# Substitutions in a minibinder against a Corynebacterium phosphatase domain

The target is a phosphotyrosine protein phosphatase I domain-containing protein from Corynebacterium.

Target sequence: MSEVLFVSSSNMGLSRVLEGLLRQAAPGLTVLSAGISIDDDDRGLDEDARRALCEVGARCDGDPHQLTPSLADSADVVIVVGKIDVSDYIAPDVETERWEYDDPADRGIYGYSRYAELRDFFTLRVNTLAERFAA

Starting binder sequence: SMFERLLRDFRRYSEDIKRYVRREFGGAGRKLLREVDGIYERVKRVIRRKAREAKTPGQKRLAIELIRRRIQTGKDYNERKAEELKRAQ

The two are predicted to dock like this:
């Protein structure tokens, strides 16, 4: 089964939104996410991110996970969200894509509205990625 | 099978570039030799896993495409690093 890994800093927000969206768009695909700087006390999912997912019938259960080389090695593609540096975790033969974005927080937009904008911004790109793995 | 051919060809490529690196750069190439070996071993595991998992013709075609992309990504890295060594001479 093909596998996609989304990577962010905390794995409590945007990488979880993208995981939920891709899983919904491609049910036969293994979709995972992880963070490079998770907090051991973090549980679940940012409540505003959860609301943004629920609105489109998606979900992302579970807790944040630390990115490891082993996790990355198993992925067919790693999607690095934002400008974070993942070079310590990703072997050179692993295909990666960097998904940058204009952060609504830079316009003073936070919380649920921020995640809703990001969800909508990435939807086309998620659907395109899902089509790539259609067997 | 196509999976065995992909592995065989990548093994040959990996041995060929290691020989080149060893002959042209000596000790300066030691790190790259280790990286070539690491890439080969990871790609081998991926090929074997996908060969085991892919059952239908469509699944096999997708697996082959993904393996080719992984191989190309590894080759691009190896060759970029070898070129860096050459420029440093």
């Amino acid at each position: 089964m093909s596998e996609v890994l989304f990577v962010s800093s905390s794995n409590m927000g945007l990488s979880r939104v993208l995981e939920g969206l891709l899983r919904q768009a491609a049910p036969g695909l293994t979709v995972l996410s992880a963070g490079i700087s998770i907090d051991d006390d973090d549980r679940g999912l940012d409540e505003d991110a959860r609301r943004a997912l629920c609105e489109v019938g998606a979900r992302c259960d579970g807790d944040p996970h630390q990115l490891t080389p082993s996790l990355a090695d198993s992925a067919d593609v790693v999607i690095v969200v934002g400008k974070i540096d993942v070079s310590d975790y990703i072997a050179p033969d692993v295909e990666t894509e960097r998904w940058e974005y204009d952060d609504p927080a830079d316009r003073g937009i936070y919380g649920y509205s921020r995640y809703a904008e990001l969800r909508d911004f990435f939807t086309l790109r998620v659907n395109t990625l899902a089509e790539r793995f259609a067997a | 099978s196509m999976f065995e051919r992909l592995l065989r060809d990548f093994r040959r490529y990996s041995e060929d570039i290691k020989r080149y690196v060893r002959r042209e750069f000596g000790g300066a190439g030691r790190k790259l030799l280790r990286e070539v070996d690491g890439i080969y071993e990871r790609v081998k595991r991926v090929i074997r896993r996908k060969a085991r998992e892919a059952k239908t013709p469509g699944q096999k075609r997708l697996a082959i495409e993904l393996i080719r992309r992984r191989i190309q990504t590894g080759k691009d890295y190896n060759e970029r690093k070898a070129e860096e060594l050459k420029r440093a001479q």

Every structure and outcome here is the judgement of a prediction model, and none comes from a laboratory measurement.

## 1. R70K

Is the R70K variant predicted to retain, exceed or fall short of the binding of the starting design, our first parent sequence? It falls short.

Binder position 70, in helix 3, keeps its positive charge but trades a guanidinium group for an amine with fewer hydrogen-bond donors. Neither sequence is placed reliably on the target, so no particular contact can be blamed.

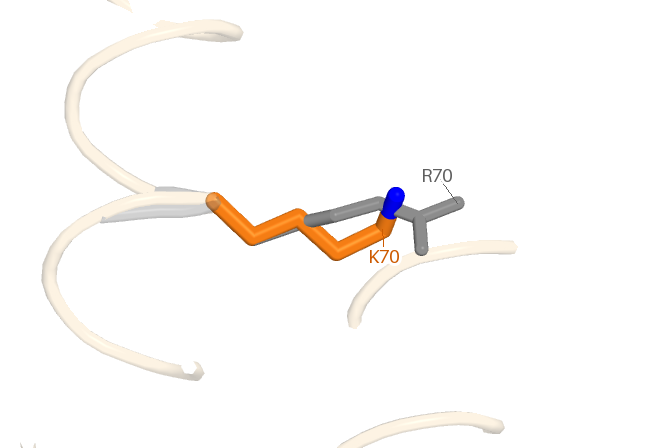
R70K with the old binder laid onto the new pose, the old side chain gray and the new one orange; target residues, blue in these close-ups, are too distant to appear. The close-ups each come from a single predicted structure, whose polar contacts are dashed; the text counts only contacts that most of the models share.

## 2. L62T

Is L62T expected to increase the binder's affinity for the target? No, a decrease is expected.

Threonine is smaller and more polar than leucine, and less suited to a helix. Either difference could matter here in helix 3, but the binding pose is uncertain both before and after. Leu62 stays.

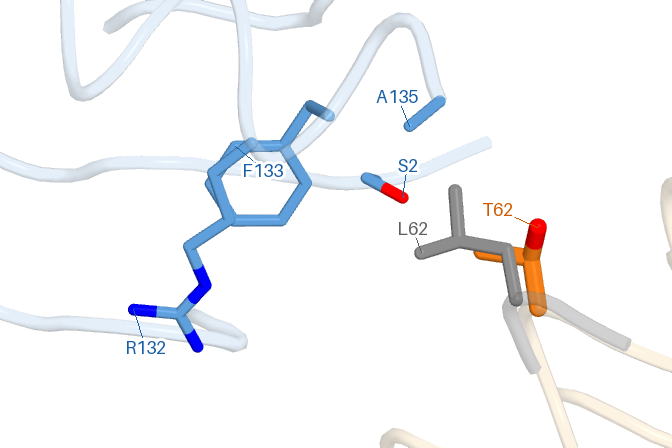
L62T with target Ser2, Arg132, Phe133 and Ala135.

## 3. L66K

Does L66K strengthen or weaken the modelled complex? It weakens it.

One turn further along helix 3, a hydrophobic side chain becomes a charged one. Losing nonpolar surface may be the cost, although there is still no dependable pose to check that against. The parent sequence keeps Leu66.

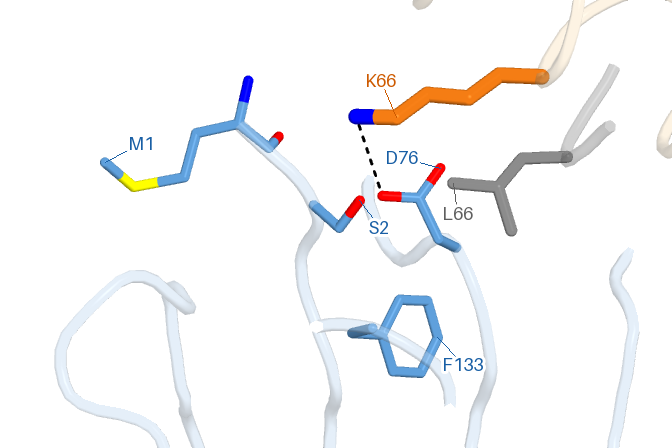
L66K with target Met1, Ser2, Asp76 and Phe133.

## 4. R45K

Is R45K deleterious to predicted binding? No, it is about neutral.

This exchange in helix 2 preserves the charge, and the binder's placement remains unresolved with either residue. With nothing gained, Arg45 is kept.

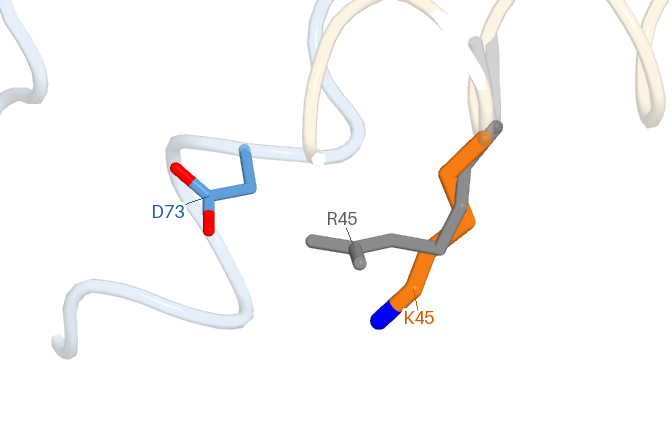
R45K with target Asp73.

## 5. Y40F and Q59E

What do Y40F and Q59E together do to complex formation? They are predicted to leave it essentially unaffected.

The first removes a hydroxyl from helix 2, and the second adds a negative charge to helix 3. No trustworthy pose emerges, and we cannot tell whether both are harmless or their effects cancel. Neither is adopted here.

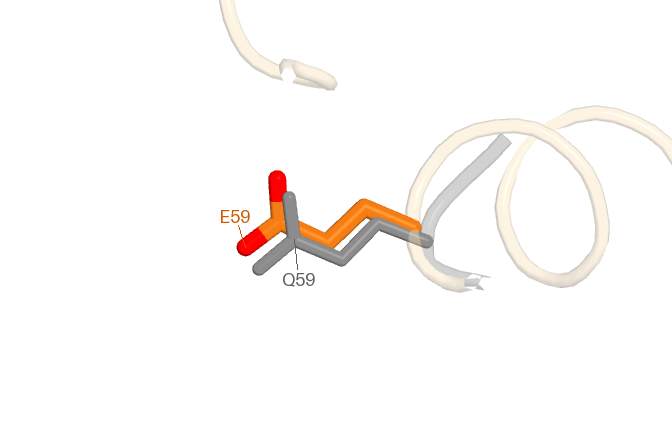
Q59E, with no target residue near enough to draw.

## 6. T73I

Would T73I be a gain or a loss for binding? A predicted gain.

With threonine at this helix 3 position, the binder had no settled place on the target. Now it has one, and Ile73 rests against the target's loop residues Asp93 and Glu95. Even acidic side chains have nonpolar carbons near the backbone, and isoleucine probably covers these better than threonine can. This variant becomes the parent sequence.

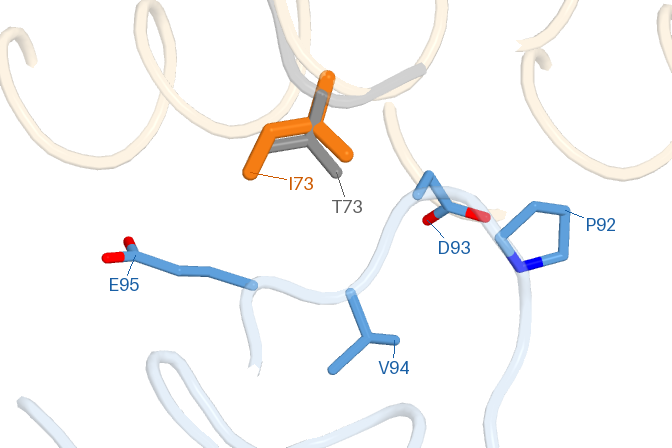
T73I with target Pro92, Asp93, Val94 and Glu95.

## 7. Y40F and K86E

Does the variant with Y40F and K86E match, exceed or fall short of the parent sequence in predicted binding? It exceeds it by a wide margin.

Neither position 40 in helix 2 nor position 86 in helix 3 touches the target consistently, before or after, so the contacts offer no explanation. The effect may act through the binder's own packing or its strongly positive charge. Y40F appeared in the neutral fifth variant, but with another partner and parent sequence, so we cannot divide the credit. Both substitutions are carried forward.

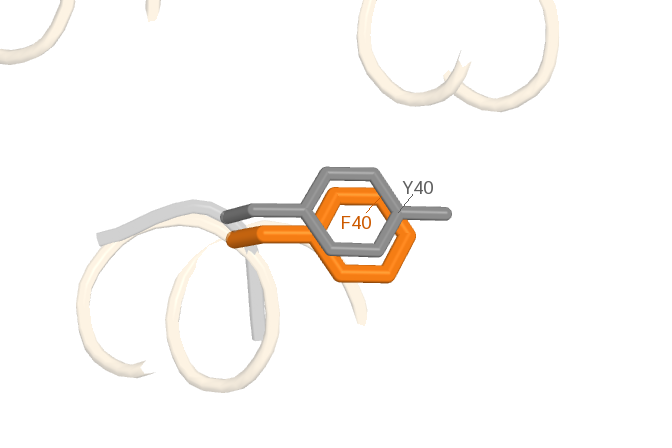
Y40F, with no target residue close enough to show.

## 8. K50R and I73R

Should we expect K50R with I73R to raise affinity? No, a large decrease is expected.

In the parent sequence, Lys50 of helix 2 forms a salt bridge with target Asp76, while Ile73 lies on target Asp93 and Glu95. Arginine might seem a natural partner for these acids, yet the variant no longer docks convincingly. Its greater reach may fit poorly at either site. Both substitutions are dropped.

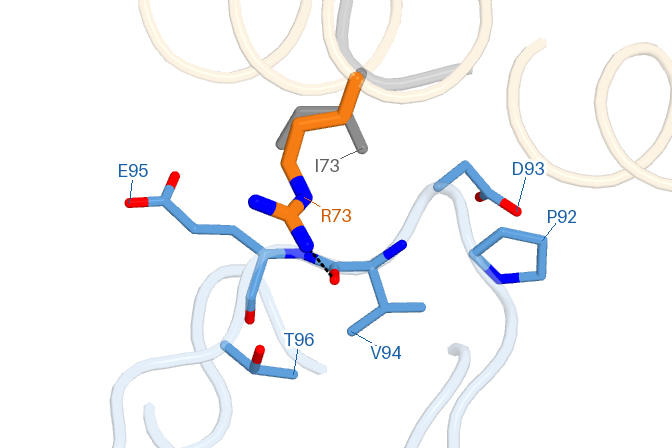
I73R with target Pro92, Asp93, Val94, Glu95 and Thr96.

## 9. E53Y

Is the predicted complex stronger or weaker with E53Y? It is stronger.

Glu53, in helix 2, hydrogen-bonds to the backbone of target Met1, whereas Tyr53 only brushes that residue. The design improves despite losing a hydrogen bond, so the contacts do not account for the result. Removing a negative charge that faces an acidic target could help. Tyr53 joins the parent sequence.

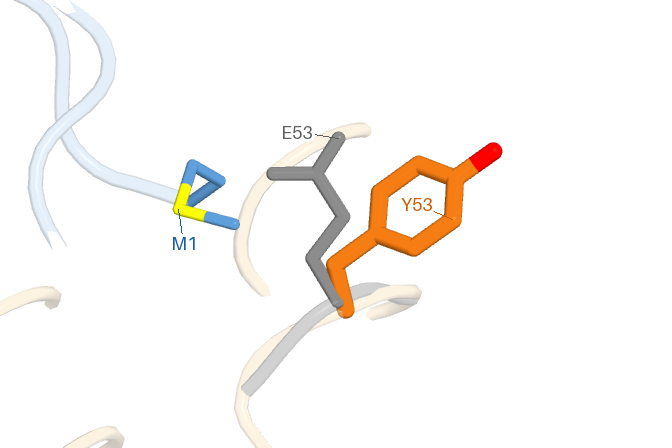
E53Y with target Met1.

## 10. Q59E

Is Q59E, taken alone, harmful to binding? No, it is predicted to be roughly neutral.

Glutamine and glutamate are similar in shape, and at this helix 3 position each just grazes Ala135, the target's last residue. So marginal a contact seems indifferent to the added charge. Gln59 remains.

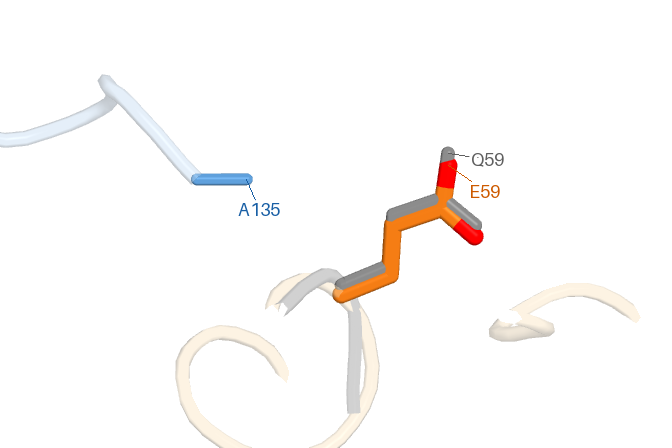
Q59E with target Ala135.

## 11. N78L

How should N78L affect complex formation? Complex formation is predicted to be disfavoured.

Neither asparagine nor leucine at this helix 3 position makes lasting contact with the target. Elsewhere, however, binder Arg42 loses its packing against target Asp93. Leucine may shift how the helices sit together, passing a change along to the interface. Asn78 is retained.

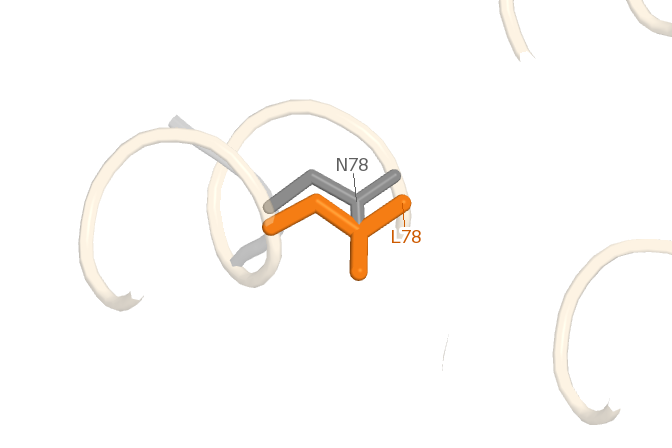
N78L, with no target residue within drawing distance.

## 12. Y77R

Would binding gain or lose from Y77R? The prediction is a large loss.

Tyr77, in helix 3, lies against target Pro92, and Arg77 reaches the same residue. The contact survives, but its character changes. Aromatic rings stack well on proline, and a flexible, charged side chain is probably a poor stand-in. The parent sequence is unchanged.

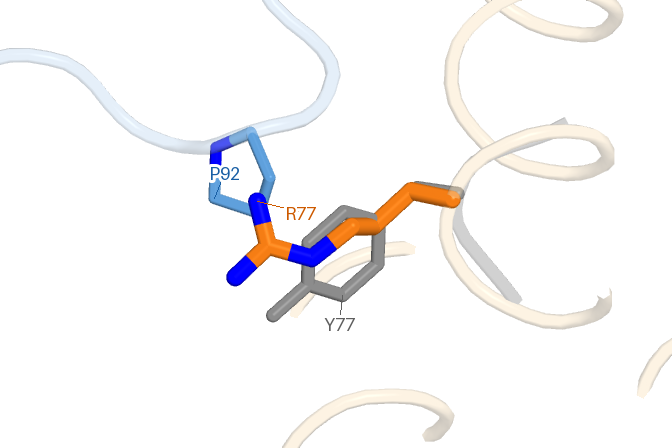
Y77R with target Pro92.

## 13. K50R

Does K50R by itself preserve, improve or reduce the predicted binding of the parent sequence? It reduces it sharply.

Arg50 keeps the salt bridge that lysine made with target Asp76 and adds a hydrogen bond to the backbone of target Met1. Meanwhile, binder Arg69 stops packing against target Glu95. The bulkier group may nudge the binder out of its preferred fit. K50R could therefore have been enough to spoil the eighth variant, although that does not clear I73R. Lys50 stays.

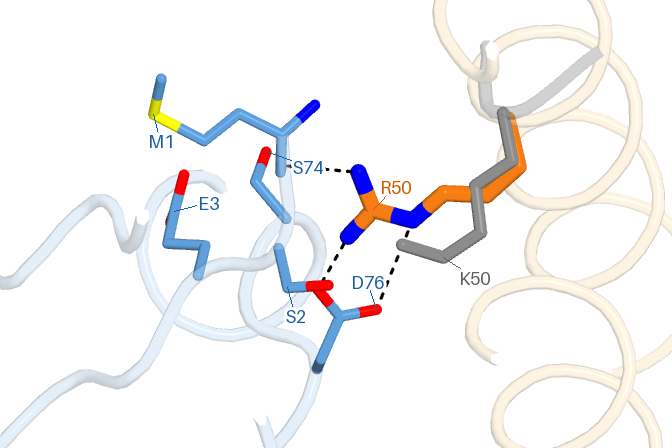
K50R with target Met1, Ser2, Glu3, Ser74 and Asp76.

## 14. I39K and L66M

Are I39K and L66M together expected to improve affinity? No, a steep drop is expected.

Ile39 of helix 2 sits against target Pro92 and Asp93, and Leu66 of helix 3 against target Asp76 and Phe133. After the substitutions, no reliable pose remains. Lysine brings charge to a packing site, while methionine is nonpolar but more flexible than leucine. The first looks more disruptive, but the pair cannot be separated, and neither is kept.

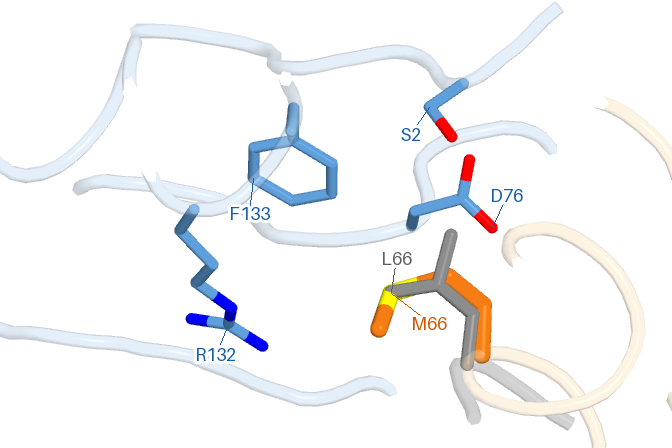
L66M with target Ser2, Asp76, Arg132 and Phe133.

## 15. I39A and R42S

Do I39A and R42S tighten or loosen the modelled complex? They loosen it greatly.

Both shorten side chains on helix 2. Ile39 covered target Pro92 and Asp93, while Arg42 lay along target Asp73, Ala91 and Asp93, forming a salt bridge with the last. The variant adopts a different pose, with Ala39 skimming target Ser70 and Ser42 hydrogen-bonding to target Asp73. Losing bulk and charge together probably releases the binder's hold on the loop. The parent sequence stands.

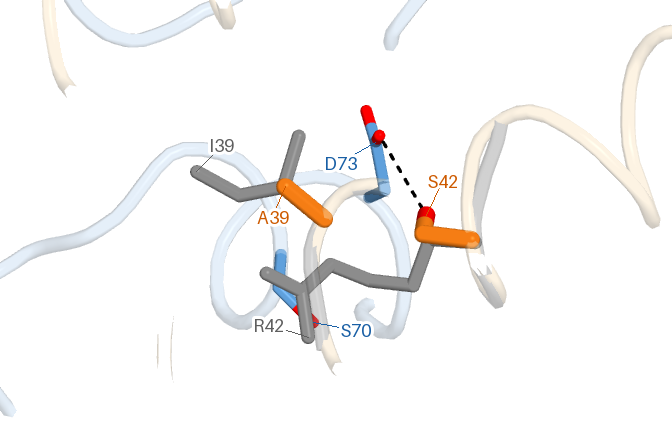
R42S and I39A with target Ser70 and Asp73, the old binder laid onto the new pose.

## 16. Q59F and L66E

Is the combination of Q59F and L66E deleterious to predicted binding? Yes, severely so.

Gln59 had only a glancing contact with target Ala135, but Leu66 nestled against target Asp76 and Phe133. The variant cannot be placed with confidence. Glutamate at 66 would put a negative charge beside an aspartate and an aromatic ring, a plausible cause, though Phe59 may contribute too. Both are discarded.

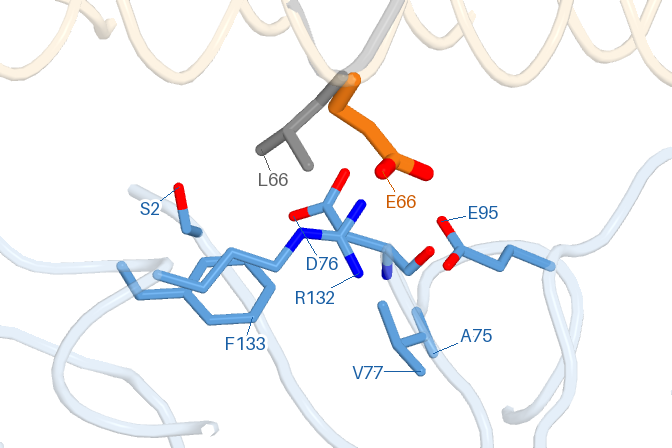
L66E with target Ser2, Asp76, Glu95, Arg132 and Phe133, the variant laid onto the earlier design's pose.

## 17. Q59M

What is the predicted effect of Q59M on forming the complex? Formation is disfavoured.

Methionine meets target Ala135 as lightly as glutamine does, so the contacts leave the decline unexplained. Since glutamate was tolerated here, this peripheral site may simply suit polar side chains. Gln59 is kept.

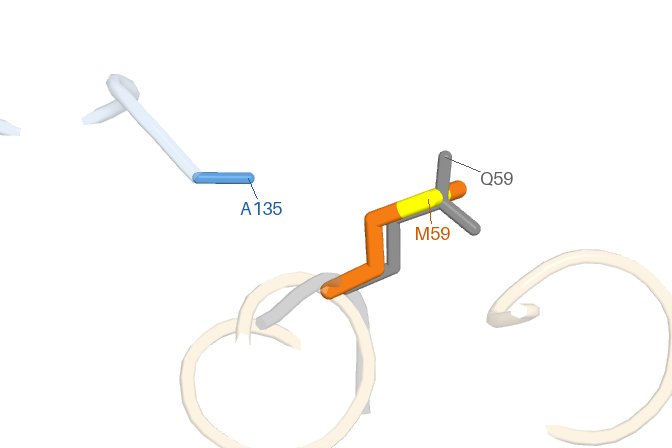
Q59M with target Ala135.

## 18. Y77W

Is Y77W a gain or a loss for binding? It is computed to be a gain.

Tryptophan, like tyrosine, leans on target Pro92, and its larger ring system probably covers the proline more fully. Taken with the poor showing of arginine, this suggests that the site rewards a broad aromatic face. Trp77 enters the parent sequence.

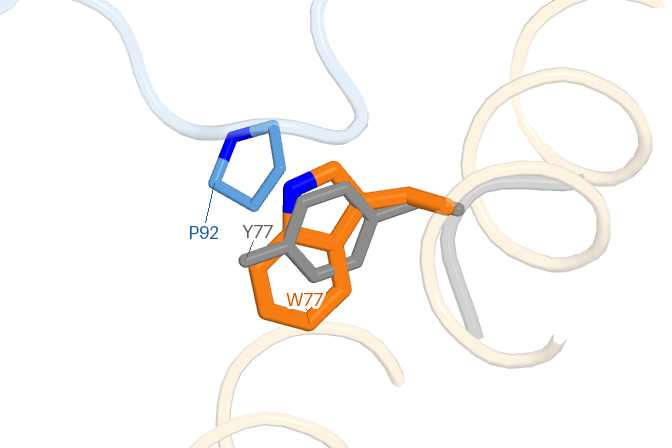
Y77W with target Pro92.

## 19. Y53E and Q59E

With Y53E and Q59E, is the variant predicted to equal, surpass or trail the parent sequence in binding? It trails far behind.

Positions 53 and 59 touch target Met1 and Ala135 only faintly, before and after, and the restored Glu53 does not regain its hydrogen bond. Earlier, Q59E alone was neutral and E53Y helped, which points toward position 53. Still, the added negative charges could act together. Neither substitution is kept.

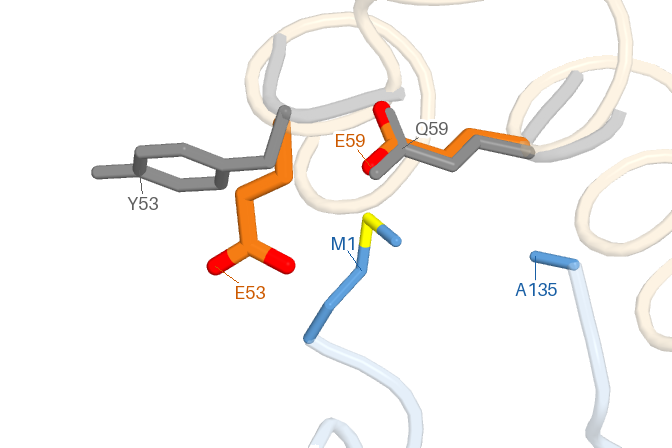
Y53E and Q59E with target Met1 and Ala135.

## What the predictions favour for this target

The best design is the eighteenth variant, which carries Y40F, E53Y, T73I, Y77W and K86E. It has a confidently modelled interface and is predicted to bind far better than the starting design.

Final binder sequence: SMFERLLRDFRRYSEDIKRYVRREFGGAGRKLLREVDGIFERVKRVIRRKARYAKTPGQKRLAIELIRRRIQIGKDWNERKAEELERAQ

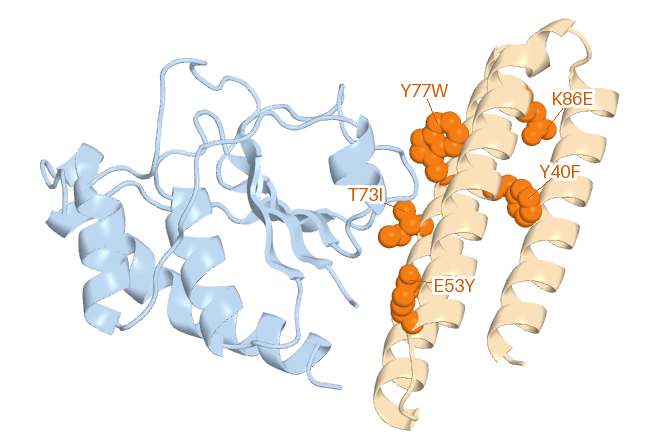
The final complex, with the target pale blue, the binder pale orange and the side chains that differ from the start as orange spheres.

The predictions favour nonpolar packing from helices 2 and 3 against the target's loop from Ala91 to Glu95. Binder Ile39 covers Pro92 and Asp93, Ile73 lies on Asp93 and Glu95, and an aromatic residue at 77, best as tryptophan, meets Pro92. At target Phe133, binder Leu62 and Leu66 supply hydrophobic contact.

Basic residues complement the target's acids. Binder Arg42 and Arg70 form salt bridges with Asp93, Arg69 with Glu95, and Lys50 with Asp76. Binder Arg70 also hydrogen-bonds to the target backbone at Asp73, Ala75 and Asp93, as Arg49 does at Ser74. The roles of Arg49 and Arg69 rest on the model's structure alone, since neither was varied.

Around the interface, the predictions favour tyrosine over glutamate at 53, a polar residue at 59, asparagine over leucine at 78, and Phe40 with Glu86 as a pair. They argue against arginine at 50 or 77, lysine at 66 or 70, and threonine at 62. Shrinking 39 and 42 together also fares badly, as do the paired substitutions that put charge at 39, 66 or 73. Although this surface is acidic, added positive charge is no predicted substitute for a side chain that fits.